Q: What is the target?

A: It is a GCN5-related N-acetyltransferase from Candidatus Nitrosacidococcus, or possibly one domain of it. The site combines a helix, a strand edge and neighboring loops.

Q: The target sequence is: MIRQATLSDLDCLIFLEHSCFNSDRLSHRQLRYMLTQANGQILVAEQSGAILGYGLLLFKKNSSISRLYSIAVASTARRKRIGEALVRESEIFAQTRGSTALRLEIRVDNHASLRLFHQLGYKKIKELRGYYEDGTDGVRLEKQFK

The starting design, a 93-residue minibinder, is: DTKFTLIARFSQRMKDGTEISLDVHQLNDGKLHGSAWRYDPETKERDLVGVMALIPNYETDPPSSEVIVDGVRITMEYSDDGNVTRVTFQDLN

Backbone model:
Amino acid sequence: MIRQATLSDLDCLIFLEHSCFNSDRLSHRQLRYMLTQANGQILVAEQSGAILGYGLLLFKKNSSISRLYSIAVASTARRKRIGEALVRESEIFAQTRGSTALRLEIRVDNHASLRLFHQLGYKKIKELRGYYEDGTDGVRLEKQFK
Amino acid sequence: DTKFTLIARFSQRMKDGTEISLDVHQLNDGKLHGSAWRYDPETKERDLVGVMALIPNYETDPPSSEVIVDGVRITMEYSDDGNVTRVTFQDLN
């Protein structure tokens, strides 16, 4: 089930960040800000008492382009379905908010995510040199809604 | 500001030869959180399958809680002061 996150999810979201990433982690302060003050939404994939992933959307008042700022999914052979569901629900939520496109950045060495987003209709619009903390390049992807 | 300390790990081998484990972490405020992992001995990869708050249901004796992740029911039993004392894994496949 994909649902909107609340402040009661904060500790689990921090723990999921810690468990999924070695670098470029969202901090407690950043996640609290995103849950309480930011112009955005966190969506959570939850099943039977466990959190399996999240997606973080940001909106800008004067832009029709929303940003999928962060996505984390517990990794298994089955994680593609959860990741796909999070992306599709993020697209729906963004469209409900009036967005005409969804944009994100991915590490160039994250081949599984690159393939997932290409299958979901995202296109590369920019290369980002040294974008990540460890110096790894990124790419910017975008999907236009029709 | 939030720190997670690994305090216990529980695991069991499943019928398909993979291993499911639960890592129990304690936060600096004393709350417990769990991460569930699947290890595949053929690929030698250990993959996160979910995270959860570890909160006892005191309506049972011993206090307990349950999650289902990746086709496995994980049941946690707790001491009266909220520490995890036993974990069981039931393959639902």

How do they meet?

A: The binder's sheet covers the target helix bearing Asp11, Ile14 and Phe15. Its fourth and fifth strands make backbone hydrogen bonds to target Ser48, Ile51 and Ser75. All structures and outcomes here are predictions, with no measurement behind them. Each design is compared with the baseline, the best so far, which changes only when binding is predicted to improve.

Q: What do the binder replacements p.Lys31Phe and p.Ile68Lys do?

A: They are predicted to impair binding severely, leaving no reliable pose. In the baseline, Lys31 forms a salt bridge with target Asp11, while Ile68 rests against target Ser48 and bonds to its backbone. Phenylalanine cannot pair charges, and lysine generally suits a strand less well than isoleucine, so either could be responsible.

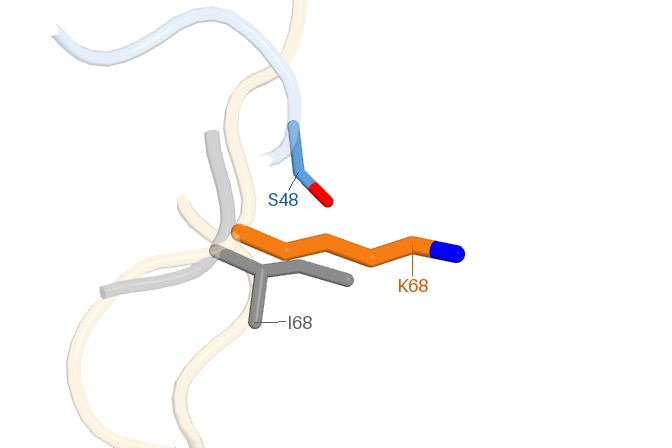
The replacement p.Ile68Lys beside target Ser48, with the old side chain gray, the new one orange and target residues blue. The close-ups each come from a single predicted structure, whose polar contacts are dashed; the description keeps to bonds found in a majority of the models.

Q: What about p.Leu48Phe with p.Val51Met?

A: Computed binding goes down sharply, and the binder cannot be placed with confidence. Its Leu48 normally meets target Ser19 and Ala74, and its Val51 meets target Phe15, Leu16 and Ile51. Both also make backbone bonds across the interface, which bulkier side chains might push apart.

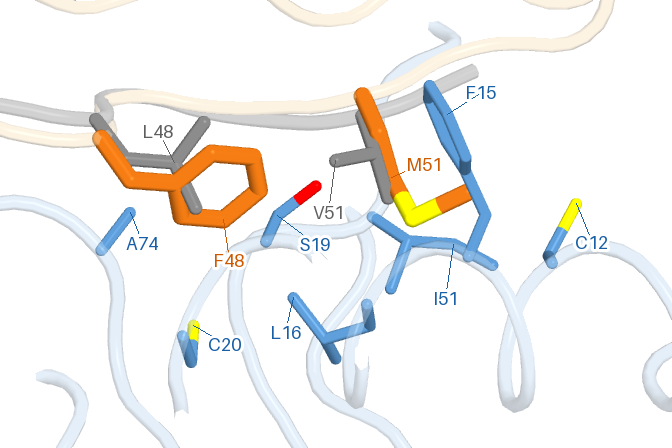
The replacements p.Leu48Phe and p.Val51Met near target Phe15, Leu16, Ser19, Ile51 and Ala74.

Q: And p.His25Val with p.Leu27Glu?

A: The pair is computed to be unfavorable. Val25 still touches target Phe15, as histidine does, but Glu27 puts a negative charge near target Asp11, where leucine offers neutral packing. Repulsion is plausible, though the valine may also contribute.

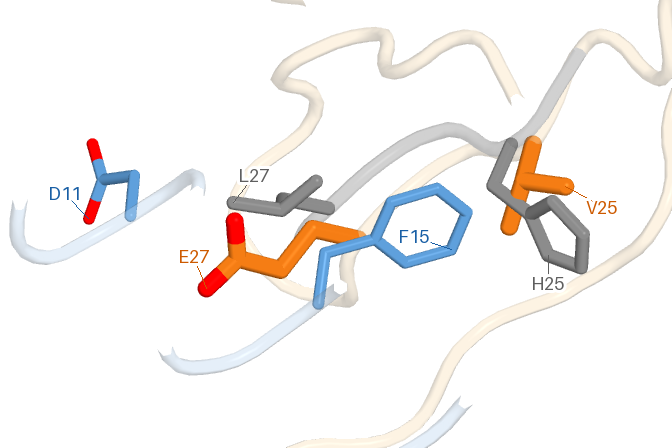
The replacements p.His25Val and p.Leu27Glu with target Asp11 and Phe15.

Q: How does a design with p.Asp29Glu and p.Met52His fare?

A: Computed binding is essentially unchanged, so the baseline stays. Binder loop residue 29 no longer holds its negative charge near target Asp11. His52, however, only grazes target Cys12, Gly49 and Ala50, whereas methionine sits against Ala50. The effects may cancel, or both may be small.

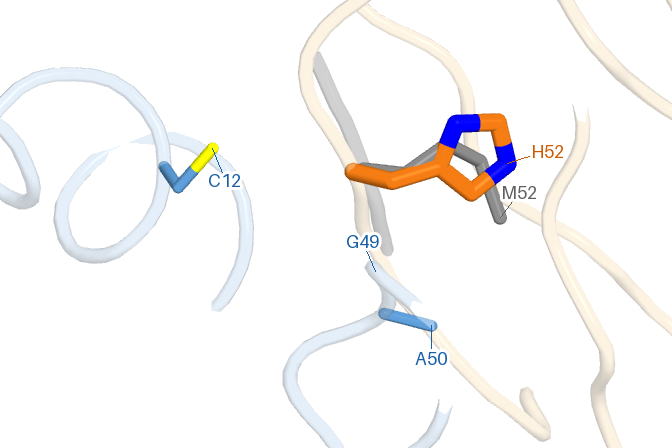
The replacement p.Met52His near target Cys12, Gly49 and Ala50.

Q: What happens with p.Asp47Val and p.Val51Leu?

A: They are computed to be strongly unfavorable. Binder position 47 stays in faint contact with the target loop around Thr76. Leu51 keeps its backbone bond but trades packing against target Ile51 for Cys12, and binder Met52 loses target Ala50. The longer side chain may shift the strand, although losing the aspartate could matter too.

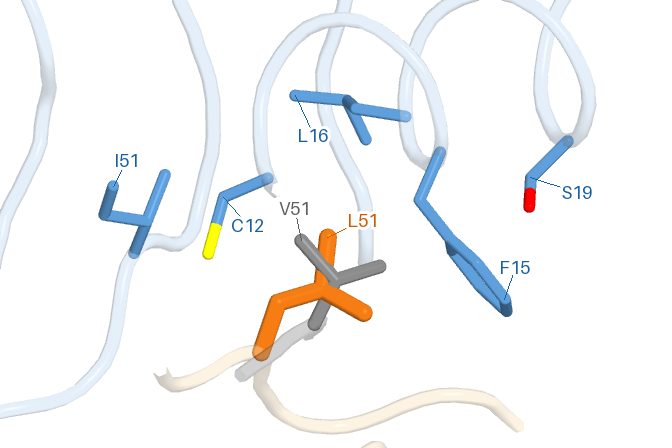
The replacement p.Val51Leu among target Cys12, Phe15, Leu16 and Ile51.

Q: What of p.Asp1Glu and p.Phe4Asn?

A: Together they are predicted to impair binding. The binder's first residue loses a marginal contact with target His28. In the first strand, Phe4 covers target Ile14 and Phe15, whereas the small, polar Asn4 only brushes Phe15. Lost hydrophobic burial seems the likelier cause.

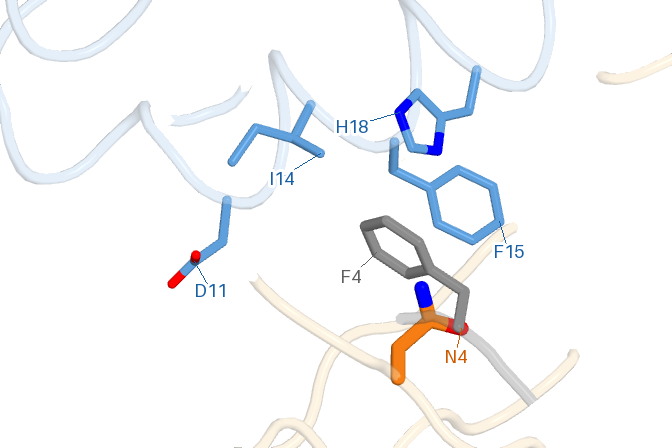
The replacement p.Phe4Asn beside target Ile14 and Phe15.

Q: What comes of p.Val49Leu with p.Met52Phe?

A: Computed binding goes up, and both are carried into a new baseline. Leu49 lightly touches target Leu52 and Ala74, dropping valine's faint contacts with Ser75 and Thr76. Phe52 lies against target Ala50, as methionine does. These similar contacts do not explain the gain or show which replacement supplies it.

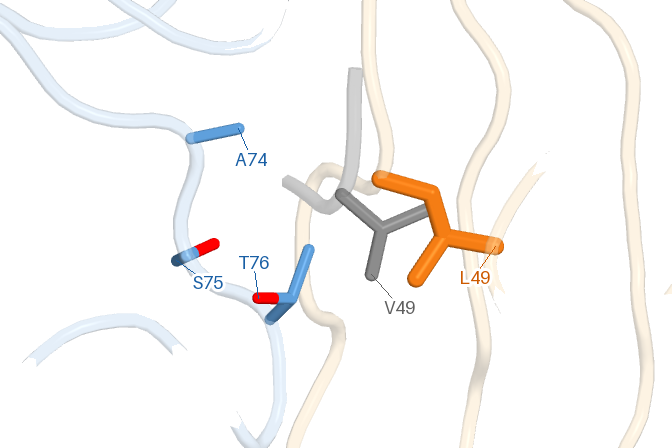
The replacement p.Val49Leu near target Ala74, Ser75 and Thr76.

Q: What does p.Ser35Ala do alone?

A: It is computed to be unfavorable. Both side chains touch target Phe15 from the binder's third strand, so the contacts offer no clear reason. Serine's hydroxyl may help the fit or support the binder's own sheet.

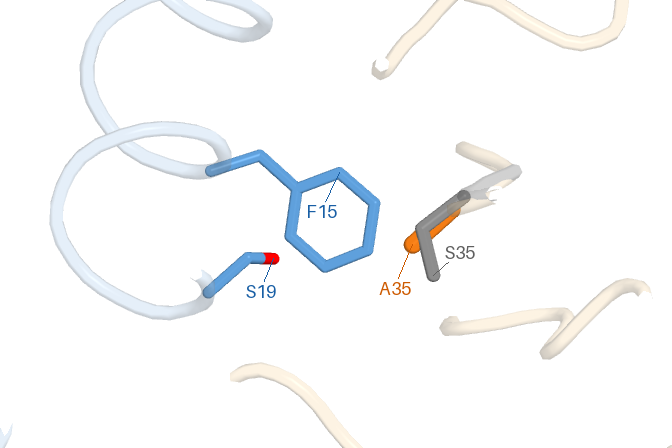
The replacement p.Ser35Ala with target Phe15 and Ser19.

Q: And p.Val51Tyr alone?

A: It is predicted to impair binding greatly. Tyr51 retains the backbone bond and touches target Cys12 and Phe15, but gives up packing with target Leu16 and Ile51. Binder Val67 also loses target Gly49, and new contacts from the binder's N-terminus do not compensate. With the leucine and methionine designs, this suggests a space sized for valine.

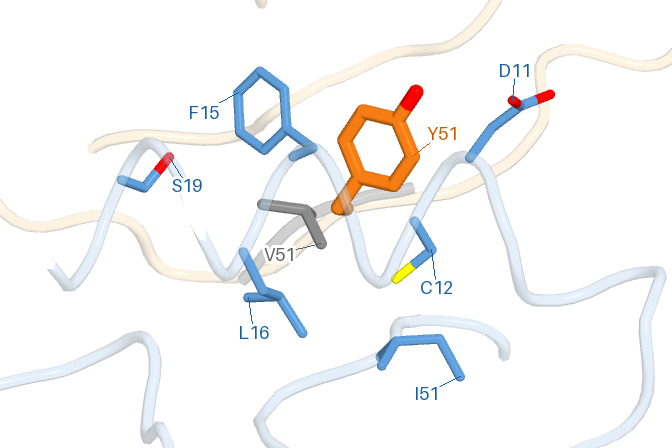
The replacement p.Val51Tyr among target Cys12, Phe15, Leu16 and Ile51.

Q: How about p.Asp47Thr with p.Ala53Pro?

A: Computed binding goes down. Thr47 settles against target Ser75 and Pro53 against target Cys12, firming up previously faint contacts, while binder Asp70 reaches target Thr76 and Ala77. Added contact therefore does not account for the result. The lost charge or proline's backbone restriction might.

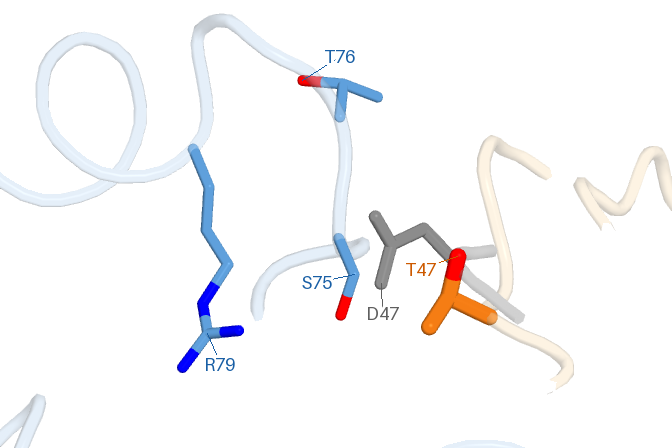
The replacement p.Asp47Thr near target Ser75, Thr76 and Arg79.

Q: What is predicted for p.Leu48Glu with p.Val69Tyr?

A: They are computed to be highly unfavorable, with no dependable pose. Baseline Leu48 lies against target Ala74 and bonds to the Ser75 backbone, so glutamate may bury a charge where a hydrocarbon fits. Tyr69 also adds bulk where valine just reaches target Ala50.

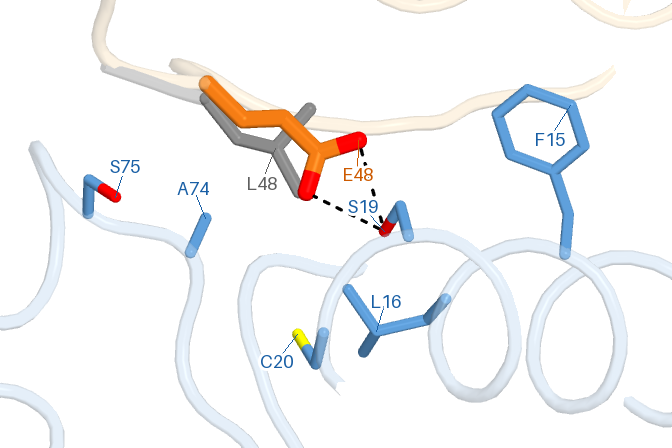
The replacement p.Leu48Glu among target Phe15, Ser19, Ala74 and Ser75.

Q: What does p.His25Arg do?

A: It is predicted to improve binding and joins the baseline. Like histidine, Arg25 contacts target Phe15 from the second strand, but now binder Trp37 and Leu48 meet that ring too. Binder Asp29 is also no longer close to target Asp11. Arginine's long chain and flat, charged tip suit an aromatic face and may help enclose Phe15.

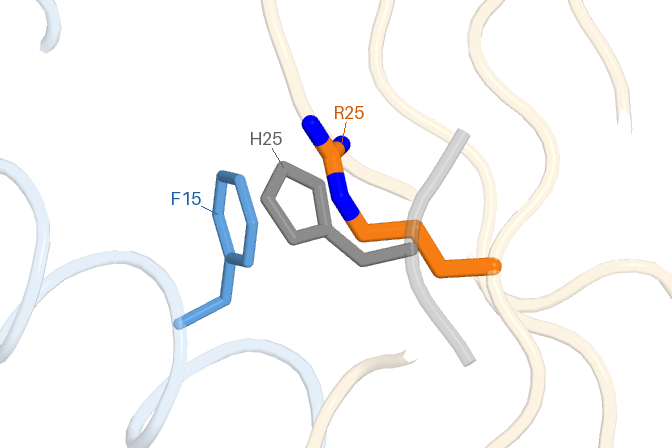
The replacement p.His25Arg beside target Phe15.

Q: And p.His33Phe with p.Asn83Arg?

A: This design is computed to be unfavorable. Binder position 83, in a loop, has no lasting target contact either way. Phe33 adds target Asp11 to histidine's contacts with Cys12 and Phe15, but binder Trp37 and Leu48 leave Phe15. The larger ring may disturb the packing there.

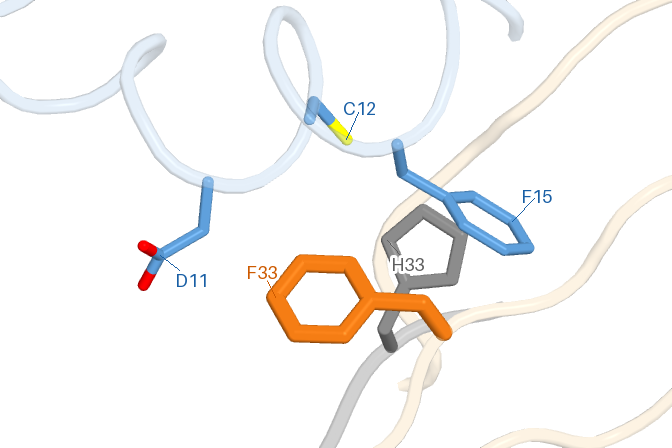
The replacement p.His33Phe with target Asp11, Cys12 and Phe15.

Q: What follows from p.Leu49Val with p.Val67Tyr?

A: Computed binding goes down. The restored Val49 touches the target only lightly, as leucine does. Tyr67 keeps valine's contact with target Gly49, but neighboring binder Ile68 loses its backbone bond to target Ser48. Tyrosine may crowd this strand pairing, though the reversion could share the cost.

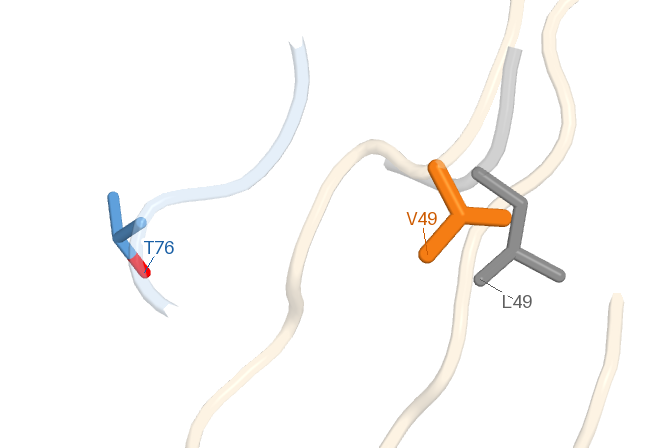
The replacement p.Leu49Val near target Thr76.

Q: What about p.Lys31Glu with p.Asp47Asn?

A: They are predicted to impair binding heavily. Glu31 loses lysine's salt bridge to target Asp11 and finds no steady partner. In this baseline, Asp47 hydrogen-bonds to target Ser75 and Thr76, whereas Asn47 merely rests against Ser75. Polar interactions thus vanish in separate regions, and either loss could dominate.

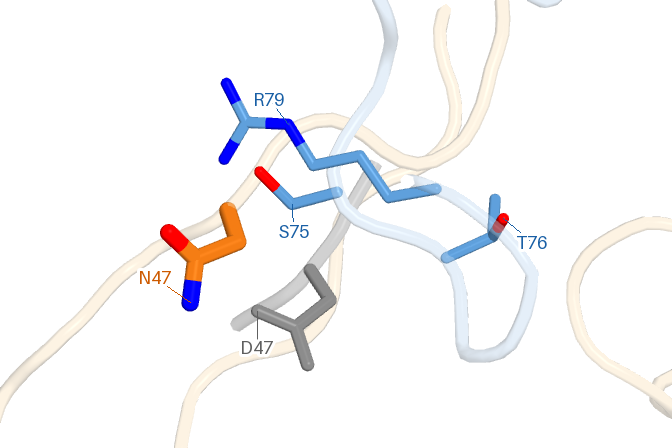
The replacement p.Asp47Asn near target Ser75, Thr76 and Arg79.

Q: How do p.Leu27Tyr and p.Leu48Asn fare?

A: Computed binding goes down steeply, and the pose becomes uncertain. Baseline Leu27 lies against target Asp11, and Leu48 against target Phe15 and Ala74. Tyrosine may be too large, and asparagine too polar. Position 48 seems to need leucine's shape as well as its hydrophobicity, though it never changes alone.

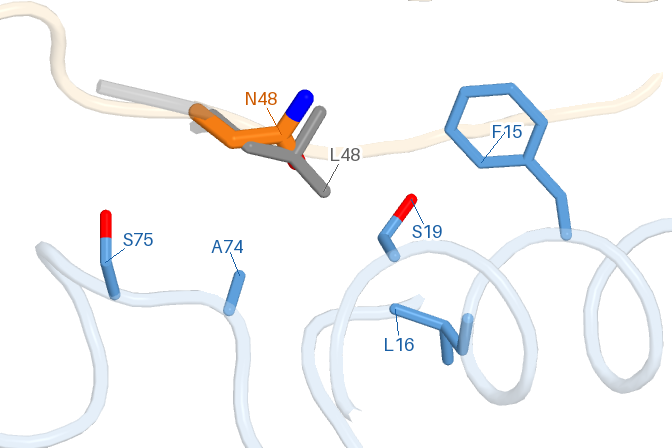
The replacement p.Leu48Asn, laid onto the baseline pose, near target Phe15, Ala74 and Ser75.

Q: And p.Arg25Tyr with p.Leu49Lys?

A: The combination is computed to be very unfavorable. Lys49 swaps a faint touch on target Leu52 for a hydrogen bond to target Ser75. Tyr25 still meets target Phe15, but binder Trp37 and Leu48 lose it, and binder Asp29 again approaches target Asp11. Undoing the arrangement seen with arginine may outweigh the new bond.

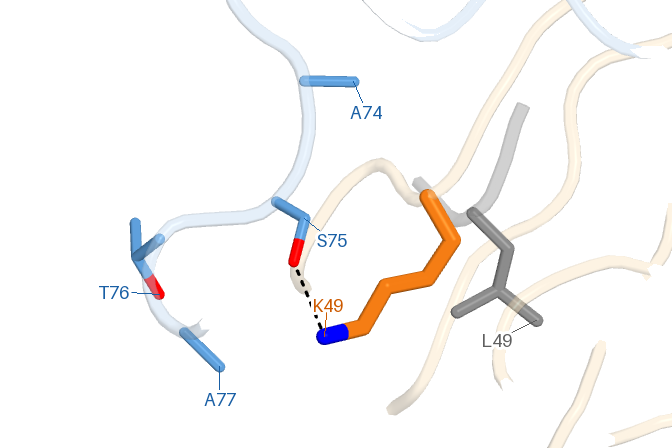
The replacement p.Leu49Lys near target Ala74, Ser75 and Thr76.

Q: What do p.His33Val and p.Glu66Ile do?

A: They are predicted to improve binding, and both are kept. Val33 contacts target Asp11 and Phe15, where histidine meets Cys12 and Phe15. Ile66 brushes target Ser48, while glutamate has no steady contact. Binder Phe4 gains target His18, although binder Lys31 loses its salt bridge and binder Val51 its packing against target Ile51. Both new residues are beta-branched and may steady their strands, but their contributions cannot be separated.

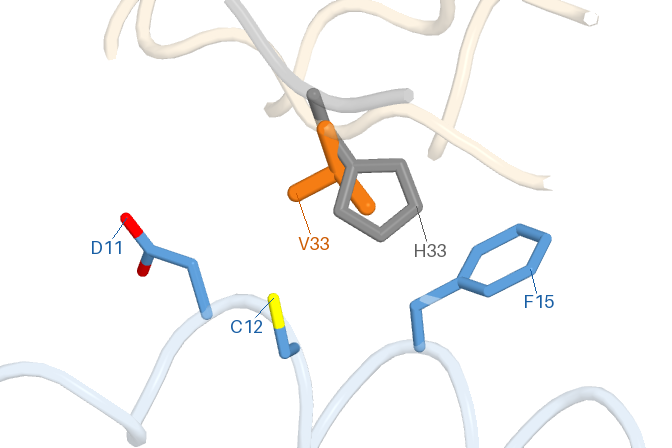
The replacement p.His33Val with target Asp11, Cys12 and Phe15.

Q: Which design is best overall?

A: This last one, carrying p.His25Arg, p.His33Val, p.Val49Leu, p.Met52Phe and p.Glu66Ile. Its computed binding is far above the start's, and its interface is predicted with confidence.

Its sequence is: DTKFTLIARFSQRMKDGTEISLDVRQLNDGKLVGSAWRYDPETKERDLLGVFALIPNYETDPPSSIVIVDGVRITMEYSDDGNVTRVTFQDLN

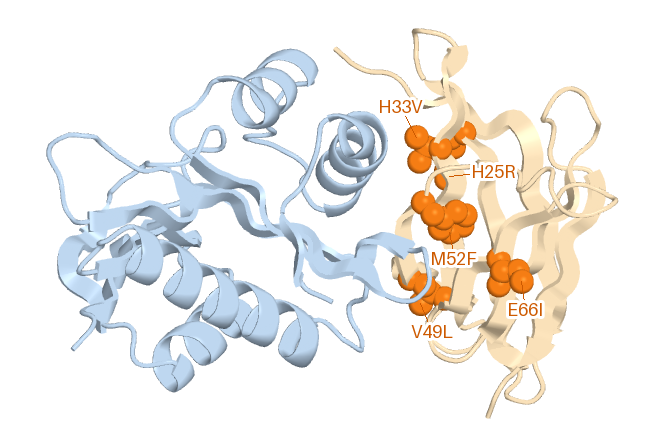
The final complex, with the target pale blue, the binder pale orange and side chains that differ from the start as orange spheres.

Q: What does this target want from a binder?

A: The predictions favor enclosing target Phe15 with binder Phe4, Arg25, Val33, Ser35, Trp37, Leu48 and Val51. They also favor preserving the backbone bonds from binder Leu48 to target Ser75, binder Val51 to target Ile51, and binder Ile68 to target Ser48.

Single replacements give the clearest preferences: arginine over histidine at binder position 25, serine over alanine at 35, and valine over tyrosine at 51. Paired replacements more tentatively support an aromatic at 4, leucine at 48, compact branched residues at 33 and 67, and hydrophobic residues at 49, 52 and 66. Aspartate at 47 suits the hydroxyls of target Ser75 and Thr76. Near target Asp11, binder Leu27 and Lys31 are favored, although the salt bridge itself appears dispensable.

The predictions argue against new acidic residues at binder positions 27 and 31, polar or aromatic residues at 48, and anything bulkier than valine at 51.